# Exploring a nanobody interface with a Geomicrobium thioredoxin-like protein

The target is a thioredoxin-like fold domain-containing protein from Geomicrobium.

Target sequence: MIAELSEQQFNEYERGYVLVVSPFCYTCQIAERFVYEASKVCGIEGSVYKINLQLTKHVAEKEQIMSVPTLLYKDGEHRERLVTMKSVLNVVHWMSAREEEH

Starting nanobody, numbered sequentially along the chain: QVQLVESGGGSVQAGGSLRLSCAASGVTSGIRAMGWFRQAPGKQREFVAAIKWKSGRTYYADSVKGRFTITRDNAKNTMYLQMDSLKPEDTAVYYCNADVRVTDDESEDYWGQGTQVTVSS

In silico complex, binder last:
């Protein structure tokens, strides 16, 4: 279960992962399971949140979110994203690469 | 075509050991990571262990830490799972999974057919 951020909380969130989702999105539900499980594997559950695209339209515009689900990594002004989440292992590989760089 | 073939499953008494193998064939662009998942009857498939192919860094589910060890042989494109101190709750079908590079930004997901591990009390 991944906690949801408001737009203000997203803007204040300096470093970590944010899964961008939309309501009634089946692939977003699947991606959320993959991301949650991968965060447990990597030991970073406390660094993973989600946002609801319909409630955070300014974030979507500023961050140029073109699709859901999108897994966003933030580190200050630095951004990386994963738009295809095919499995827990796929997300583990992606998250662990970010963790190894820092 | 990428194929993953598991072997080494079987039956063992609690406290015993088994070693699983997964050989990957048909890989042309490189393996990014490989891992083991398991599924017990009536339960969802769960993560067991993973290894990043190039670095060799490993990850484990909390339920298997200290008992299971994942390793790989880069030359043979083969991954192993050494399972020690086995418990009845480890009984499951174990699946090999590979994340195989397609491009710098994309990969494909492959699964083996599974191998049964049964741990009796």
């Amino acid at each position: 279960m991944i906690a949801e951020l408001s737009e203000q909380q997203f803007n204040e969130y300096e470093r970590g992962y944010v899964l961008v989702v939309s309501p009634f999105c089946y692939t977003c539900q699947i991606a959320e399971r993959f991301v949650y499980e991968a965060s447990k594997v990597c030991g970073i559950e406390g660094s993973v949140y989600k946002i609801n695209l319909q409630l955070t339209k300014h974030v979507a515009e500023k961050e140029q979110i073109m699709s859901v689900p999108t897994l966003l990594y933030k580190d200050g002004e630095h951004r990386e994203r994963l738009v295809t989440m095919k499995s827990v292992l796929n997300v583990v590989h992606w998250m662990s690469a970010r963790e190894e760089e820092h | 075509q990428v194929q993953l073939v598991e072997s080494g499953g079987g039956s063992v008494q609690a406290g015993g050991s088994l070693r699983l193998s997964c050989a990957a064939s048909g890989v042309t662009s490189g393996i990014r990571a490989m891992g083991w998942f398991r599924q017990a009857p009536g339960k969802q498939r769960e993560f067991v262990a993973a290894i990043k192919w190039k670095s060799g860094r490993t990850y484990y589910a909390d339920s298997v830490k200290g008992r299971f060890t994942i390793t790989r042989d880069n030359a043979k494109n083969t991954m192993y799972l050494q399972m020690d101190s086995l418990k009845p709750e480890d009984t499951a079908v174990y699946y090999c999974n590979a994340d195989v590079r397609v491009t710098d930004d994309e990969s494909e997901d492959y699964w083996g057919q599974g191998t049964q591990v049964t741990v009796s009390s």

All structures and outcomes here are computed rather than measured, so real binding may differ.

## 1. Candidate E108R

Substituting E108R in the binder's CDR3 lowers predicted affinity. E108 forms a salt bridge with K86 in a target loop, whereas arginine finds no stable partner, and binder Y59 also loses contact with target S96. Replacing an acid with a base probably turns attraction to the lysine into repulsion. The starting design remains the parent sequence.

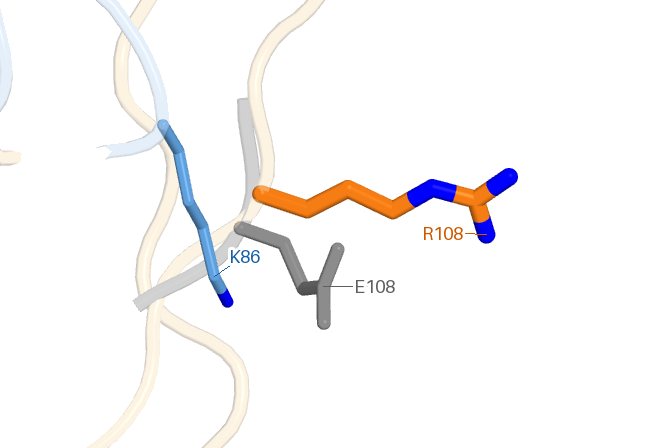
E108R beside target K86, with the old side chain gray, the new one orange and target residues blue. In every panel, a dashed line is a polar contact in that particular model; some don't hold up in repeat predictions, and the text doesn't count them.

## 2. Candidate S107Y

Predicted affinity is lower with S107Y, also in CDR3. Tyrosine keeps the backbone hydrogen bond to target K86 but gives up the serine's hydrogen bond to target N90. Binder Y59 and D99 also lose their contacts with target S96 and L89, respectively, suggesting that the ring disturbs the wider fit. S107 stays.

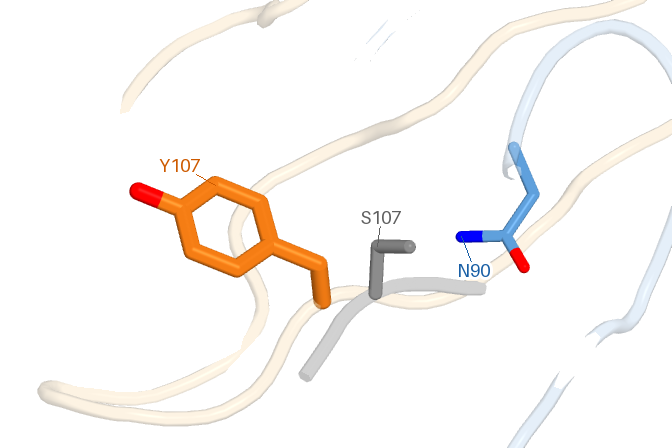
S107Y with target N90.

## 3. Candidate D109Y

The CDR3 substitution D109Y gives much lower predicted affinity and is discarded. D109 hydrogen-bonds to S87 in the target loop, but with tyrosine the complex cannot be modelled reliably. A large neutral ring may be a poor replacement for a short acid here.

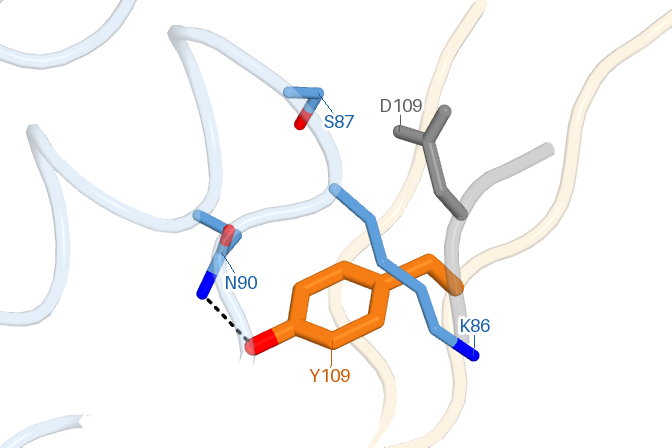
D109Y with target K86, S87 and N90.

## 4. Candidate Y59L

With Y59L in CDR2, predicted affinity is far lower. The tyrosine rests against the target's helical residues V41, C42 and S96, while the leucine variant has no dependable binding orientation. Leucine is hydrophobic too, but probably lacks the reach and flat surface needed to span these residues. Y59 is retained.

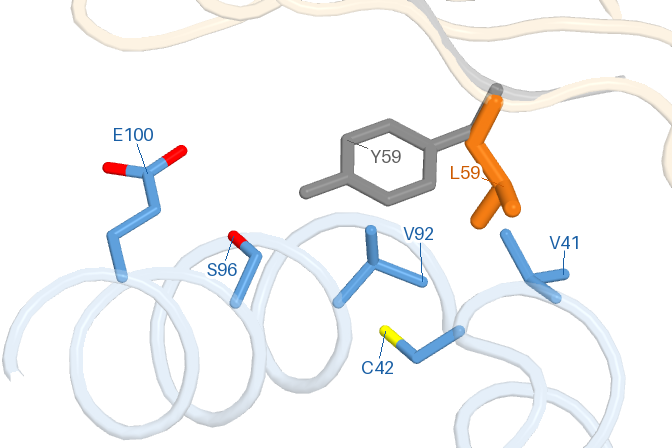
Y59L laid onto the earlier design's pose, with target V41, C42, V92, S96 and E100.

## 5. Candidate D109W

D109W, in CDR3, leaves predicted affinity much lower. As with tyrosine, a complex in which D109 hydrogen-bonds to target S87 gives way to an uncertain one. Both aromatics add bulk and remove a negative charge, and either change could be responsible. The parent sequence is still the starting design.

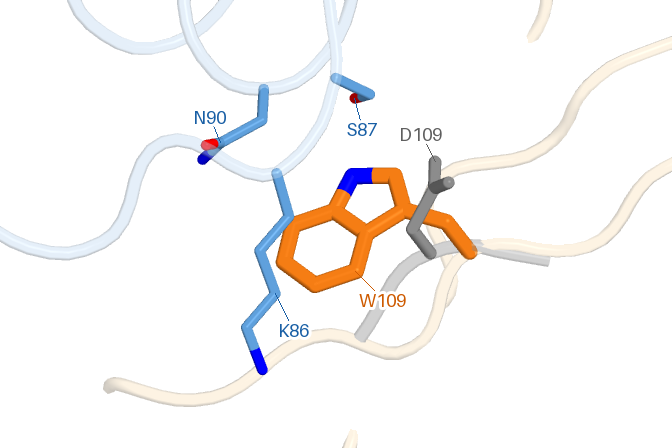
D109W with target K86, S87 and N90.

## 6. Candidate R32N

Predicted affinity is higher with R32N in CDR1. Both side chains lie against H93 on a target helix. With asparagine, binder K52 gains a hydrogen bond to the H93 backbone, while binder S107 loses its bond to target N90. The shorter, neutral side chain may let the binder settle more comfortably around the histidine. This candidate becomes the parent sequence.

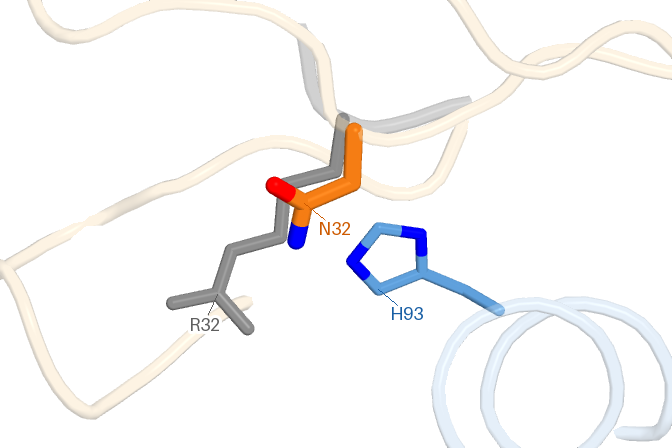
R32N with target H93.

## 7. Candidate K52R

K52R in CDR2 leaves predicted affinity essentially unchanged. The lysine touches and hydrogen-bonds to target H93 and S96, and forms a salt bridge with target E100. Arginine preserves the S96 interactions and the salt bridge, but trades H93 for packing against target A97 and E100. A hydrogen bond from binder Q44 to target R33 also disappears. The changes seem to balance, and K52 remains.

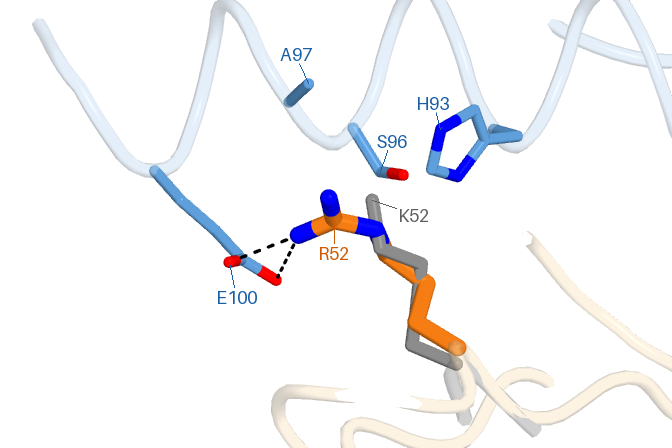
K52R with target H93, S96, A97 and E100.

## 8. Candidate N32Y

Changing CDR1 with N32Y results in lower predicted affinity. Tyrosine still contacts target H93, and binder S107 regains its hydrogen bond to target N90, but binder K52 loses its bond to the H93 backbone. The ring may be too bulky to sit as well as asparagine, which is kept.

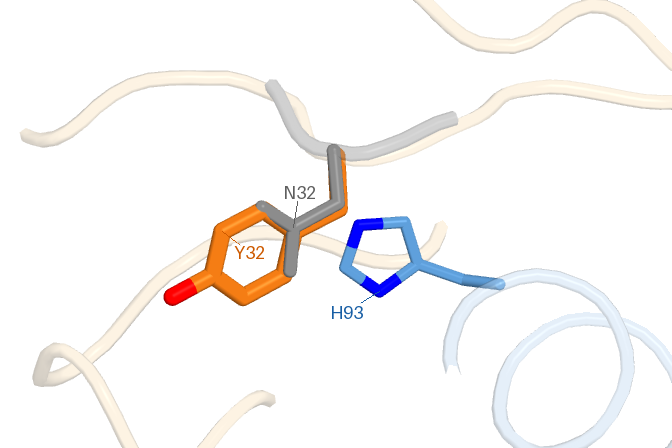
N32Y with target H93.

## 9. Candidate M34V

Predicted affinity is about the same with M34V in CDR1. Methionine and valine both only graze target L89, so the position probably contributes little directly. The bond from binder Q44 to target R33 is lost without evident cost. The parent sequence keeps M34.

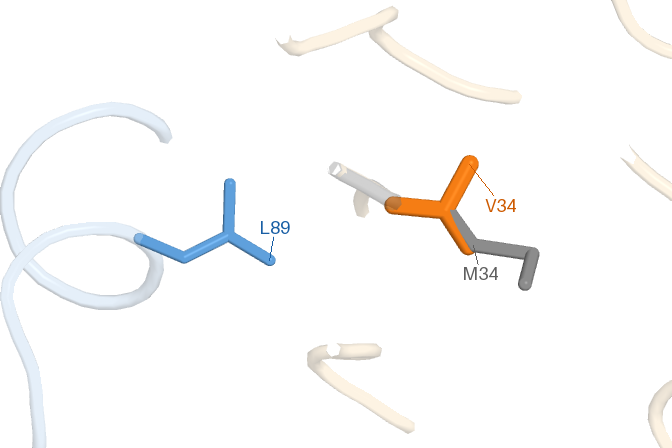
M34V with target L89.

## 10. Candidate N32H

The CDR1 substitution N32H makes no clear difference to predicted affinity. Histidine maintains the contact with target H93. Binder S107 recovers its hydrogen bond to target N90, while binder Q44 and K52 lose theirs to target R33 and the H93 backbone. Since the K52 bond also vanishes with tyrosine, its loss alone cannot explain that candidate's result. N32 stays, though histidine appears to be a workable polar alternative.

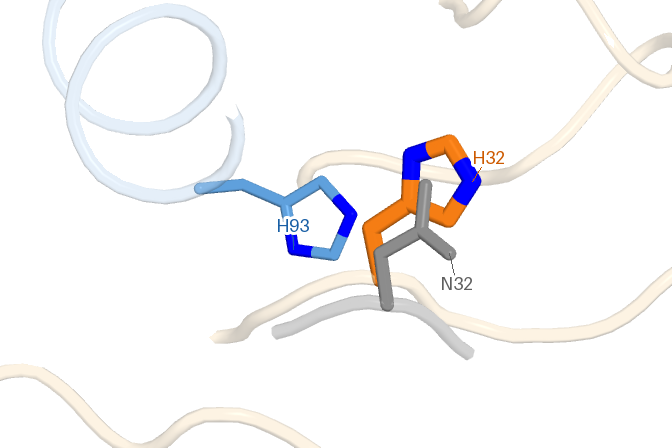
N32H with target H93.

## 11. Candidate N32F

N32F lowers predicted affinity. The pattern in CDR1 matches tyrosine's: target H93 remains in contact, binder S107 bonds to target N90, and binder K52 releases the H93 backbone. This points to the six-membered ring, rather than tyrosine's hydroxyl, as the likely difficulty. The substitution is dropped.

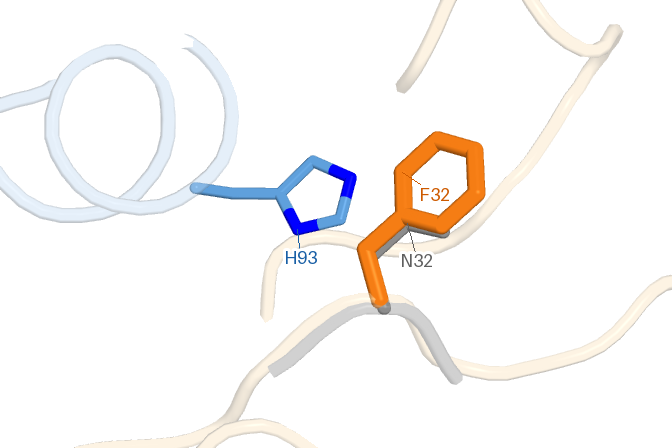
N32F with target H93.

## 12. Candidate N32S

Predicted affinity is lower with N32S in CDR1. Serine still meets target H93, binder K52 adds packing against target E100, and binder Q44 loses its bond to target R33. These contacts do not clearly explain the decline. Taken together, the variants suggest that position 32 prefers a medium-sized polar side chain, and N32 is retained.

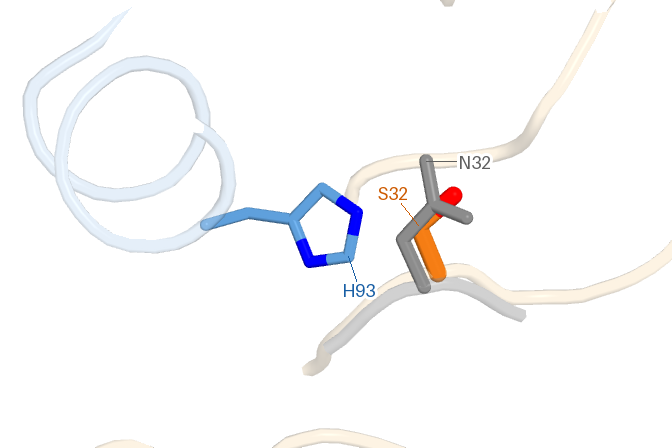
N32S with target H93.

## 13. Candidate S107W

Introducing S107W into CDR3 makes predicted affinity far lower. The backbone hydrogen bond to target K86 dwindles to a glancing contact. Binder K52 and D109 also lose their hydrogen bonds to the target's H93 backbone and S87, respectively. Like tyrosine, tryptophan is probably too large here and displaces other parts of the interface. Serine remains.

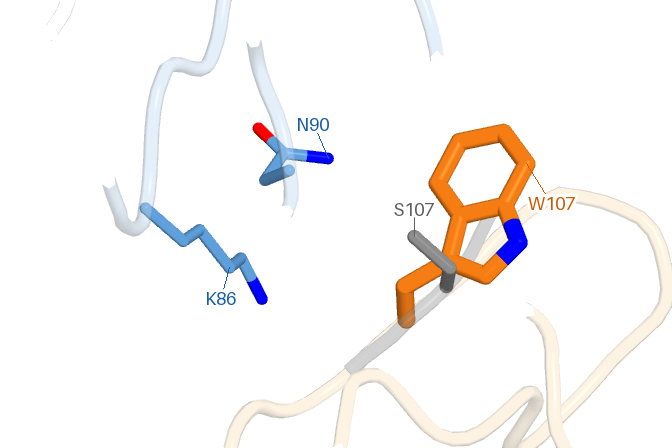
S107W with target K86 and N90.

## 14. Candidate K52L

With K52L in CDR2, predicted affinity is higher. Leucine gives up the lysine's hydrogen bonds to target H93 and S96, its packing against S96 and its salt bridge with target E100, keeping only the packing against H93. Meanwhile, binder Y59 gains contact with target V92 and a hydrogen bond to S96.

Polar interactions at a protein surface compete with water, so they can be worth less than they appear. A shorter hydrophobic side chain may cover H93 while leaving Y59 room to fit better, something neither lysine nor arginine achieves. The parent sequence now carries R32N and K52L.

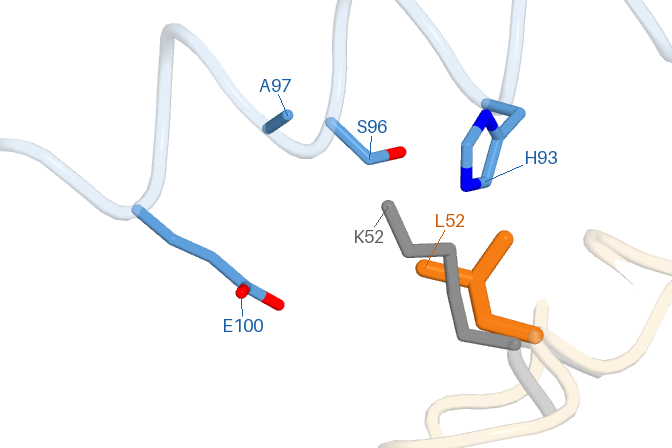
K52L with target H93, S96, A97 and E100.

## 15. Candidate E106D

E106D in CDR3 yields higher predicted affinity. The glutamate has no persistent target contact, but aspartate forms a salt bridge with target K86. The charge is the same, so the shorter side chain probably positions it better. This appears to outweigh the loss of binder A33's contact with target L89 and binder D109's hydrogen bond to target S87. E106D joins the parent sequence.

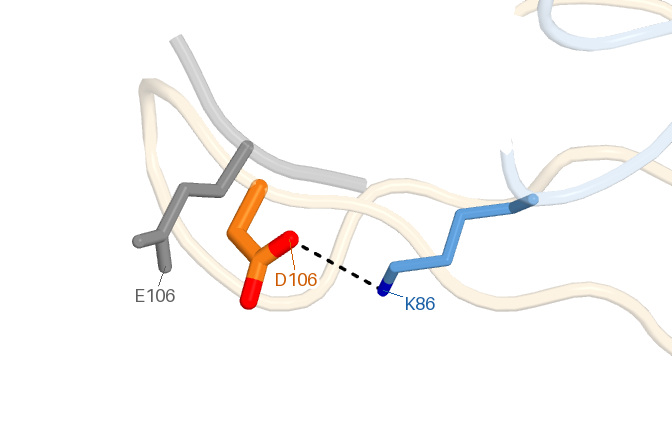
E106D with target K86.

## 16. Candidate G35N

Predicted affinity is much lower with G35N in CDR1. Glycine only brushes target L89, yet asparagine leaves the binder without a reliable placement. There may be no room for its side chain, or glycine may be needed for the local backbone shape. G35 is kept.

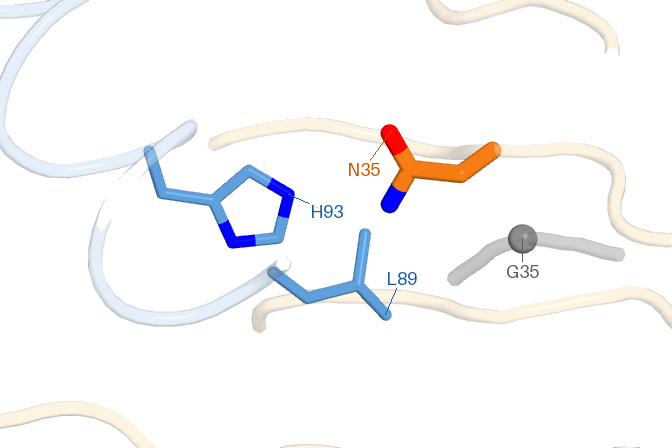
G35N with target L89 and H93.

## 17. Candidate S107V

For S107V in CDR3, predicted affinity holds roughly level. Valine makes only faint contact with target K86 and N90, and both the backbone hydrogen bond and binder D106's salt bridge to K86 disappear. In exchange, binder A33 touches target L89 again, and binder D99 and D109 hydrogen-bond to target N90 and S87, respectively. Valine seems small enough to permit compensation that the aromatics do not. The parent sequence is unchanged.

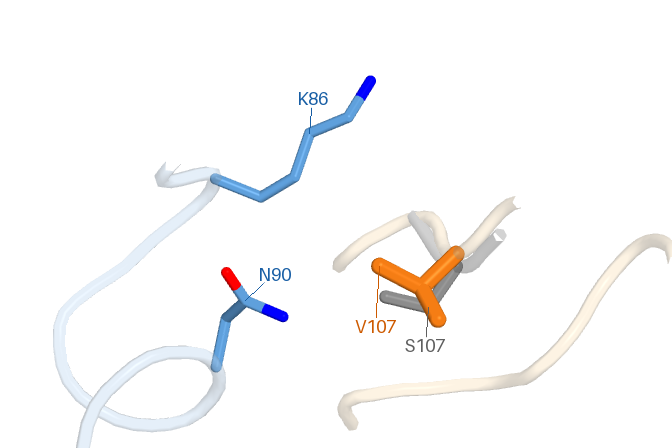
S107V with target K86 and N90.

## The final design

The best design is candidate 15, which combines R32N, K52L and E106D. Its predicted affinity is far higher than that of the starting nanobody, and its interface is modelled with confidence.

Final sequence: QVQLVESGGGSVQAGGSLRLSCAASGVTSGINAMGWFRQAPGKQREFVAAILWKSGRTYYADSVKGRFTITRDNAKNTMYLQMDSLKPEDTAVYYCNADVRVTDDDSEDYWGQGTQVTVSS

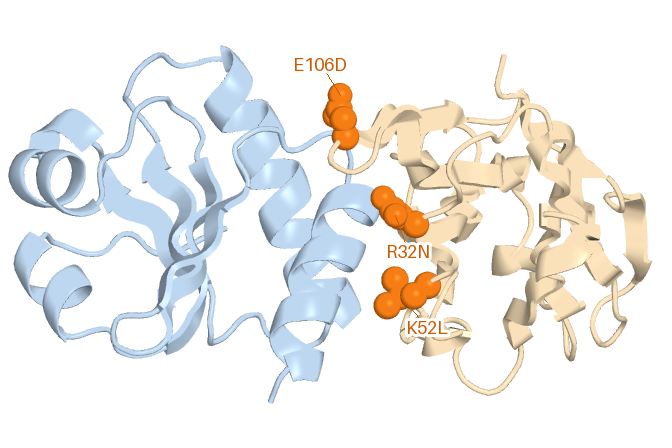
The whole final complex, with the target pale blue, the binder pale orange and side chains that differ from the start as orange spheres.

## What this target wants from a binder

At the target's K86–S87 loop, the predictions favor acidic side chains. Binder D106 and E108 form salt bridges with K86, the S107 backbone hydrogen-bonds to it, and D109 lies against S87. Position 107 suits a small residue such as serine or valine.

Around target H93, they favor a medium-sized polar residue at binder position 32, asparagine or histidine, and leucine over a long basic residue at 52. Tyrosine is preferred at 59, where it spans target V41, C42 and V92 and hydrogen-bonds to S96.

Other binder residues complete the modelled interface, although no candidate tests them. Framework F37 covers target V88 and L89, and F47 meets V41. N97 and D99 contact target L89, with D99 also touching N90, while R57 forms a salt bridge with target E100.

The predictions argue against arginine at binder position 108, large aromatics at 32, 107 or 109, serine at 32, leucine at 59, and asparagine in place of G35.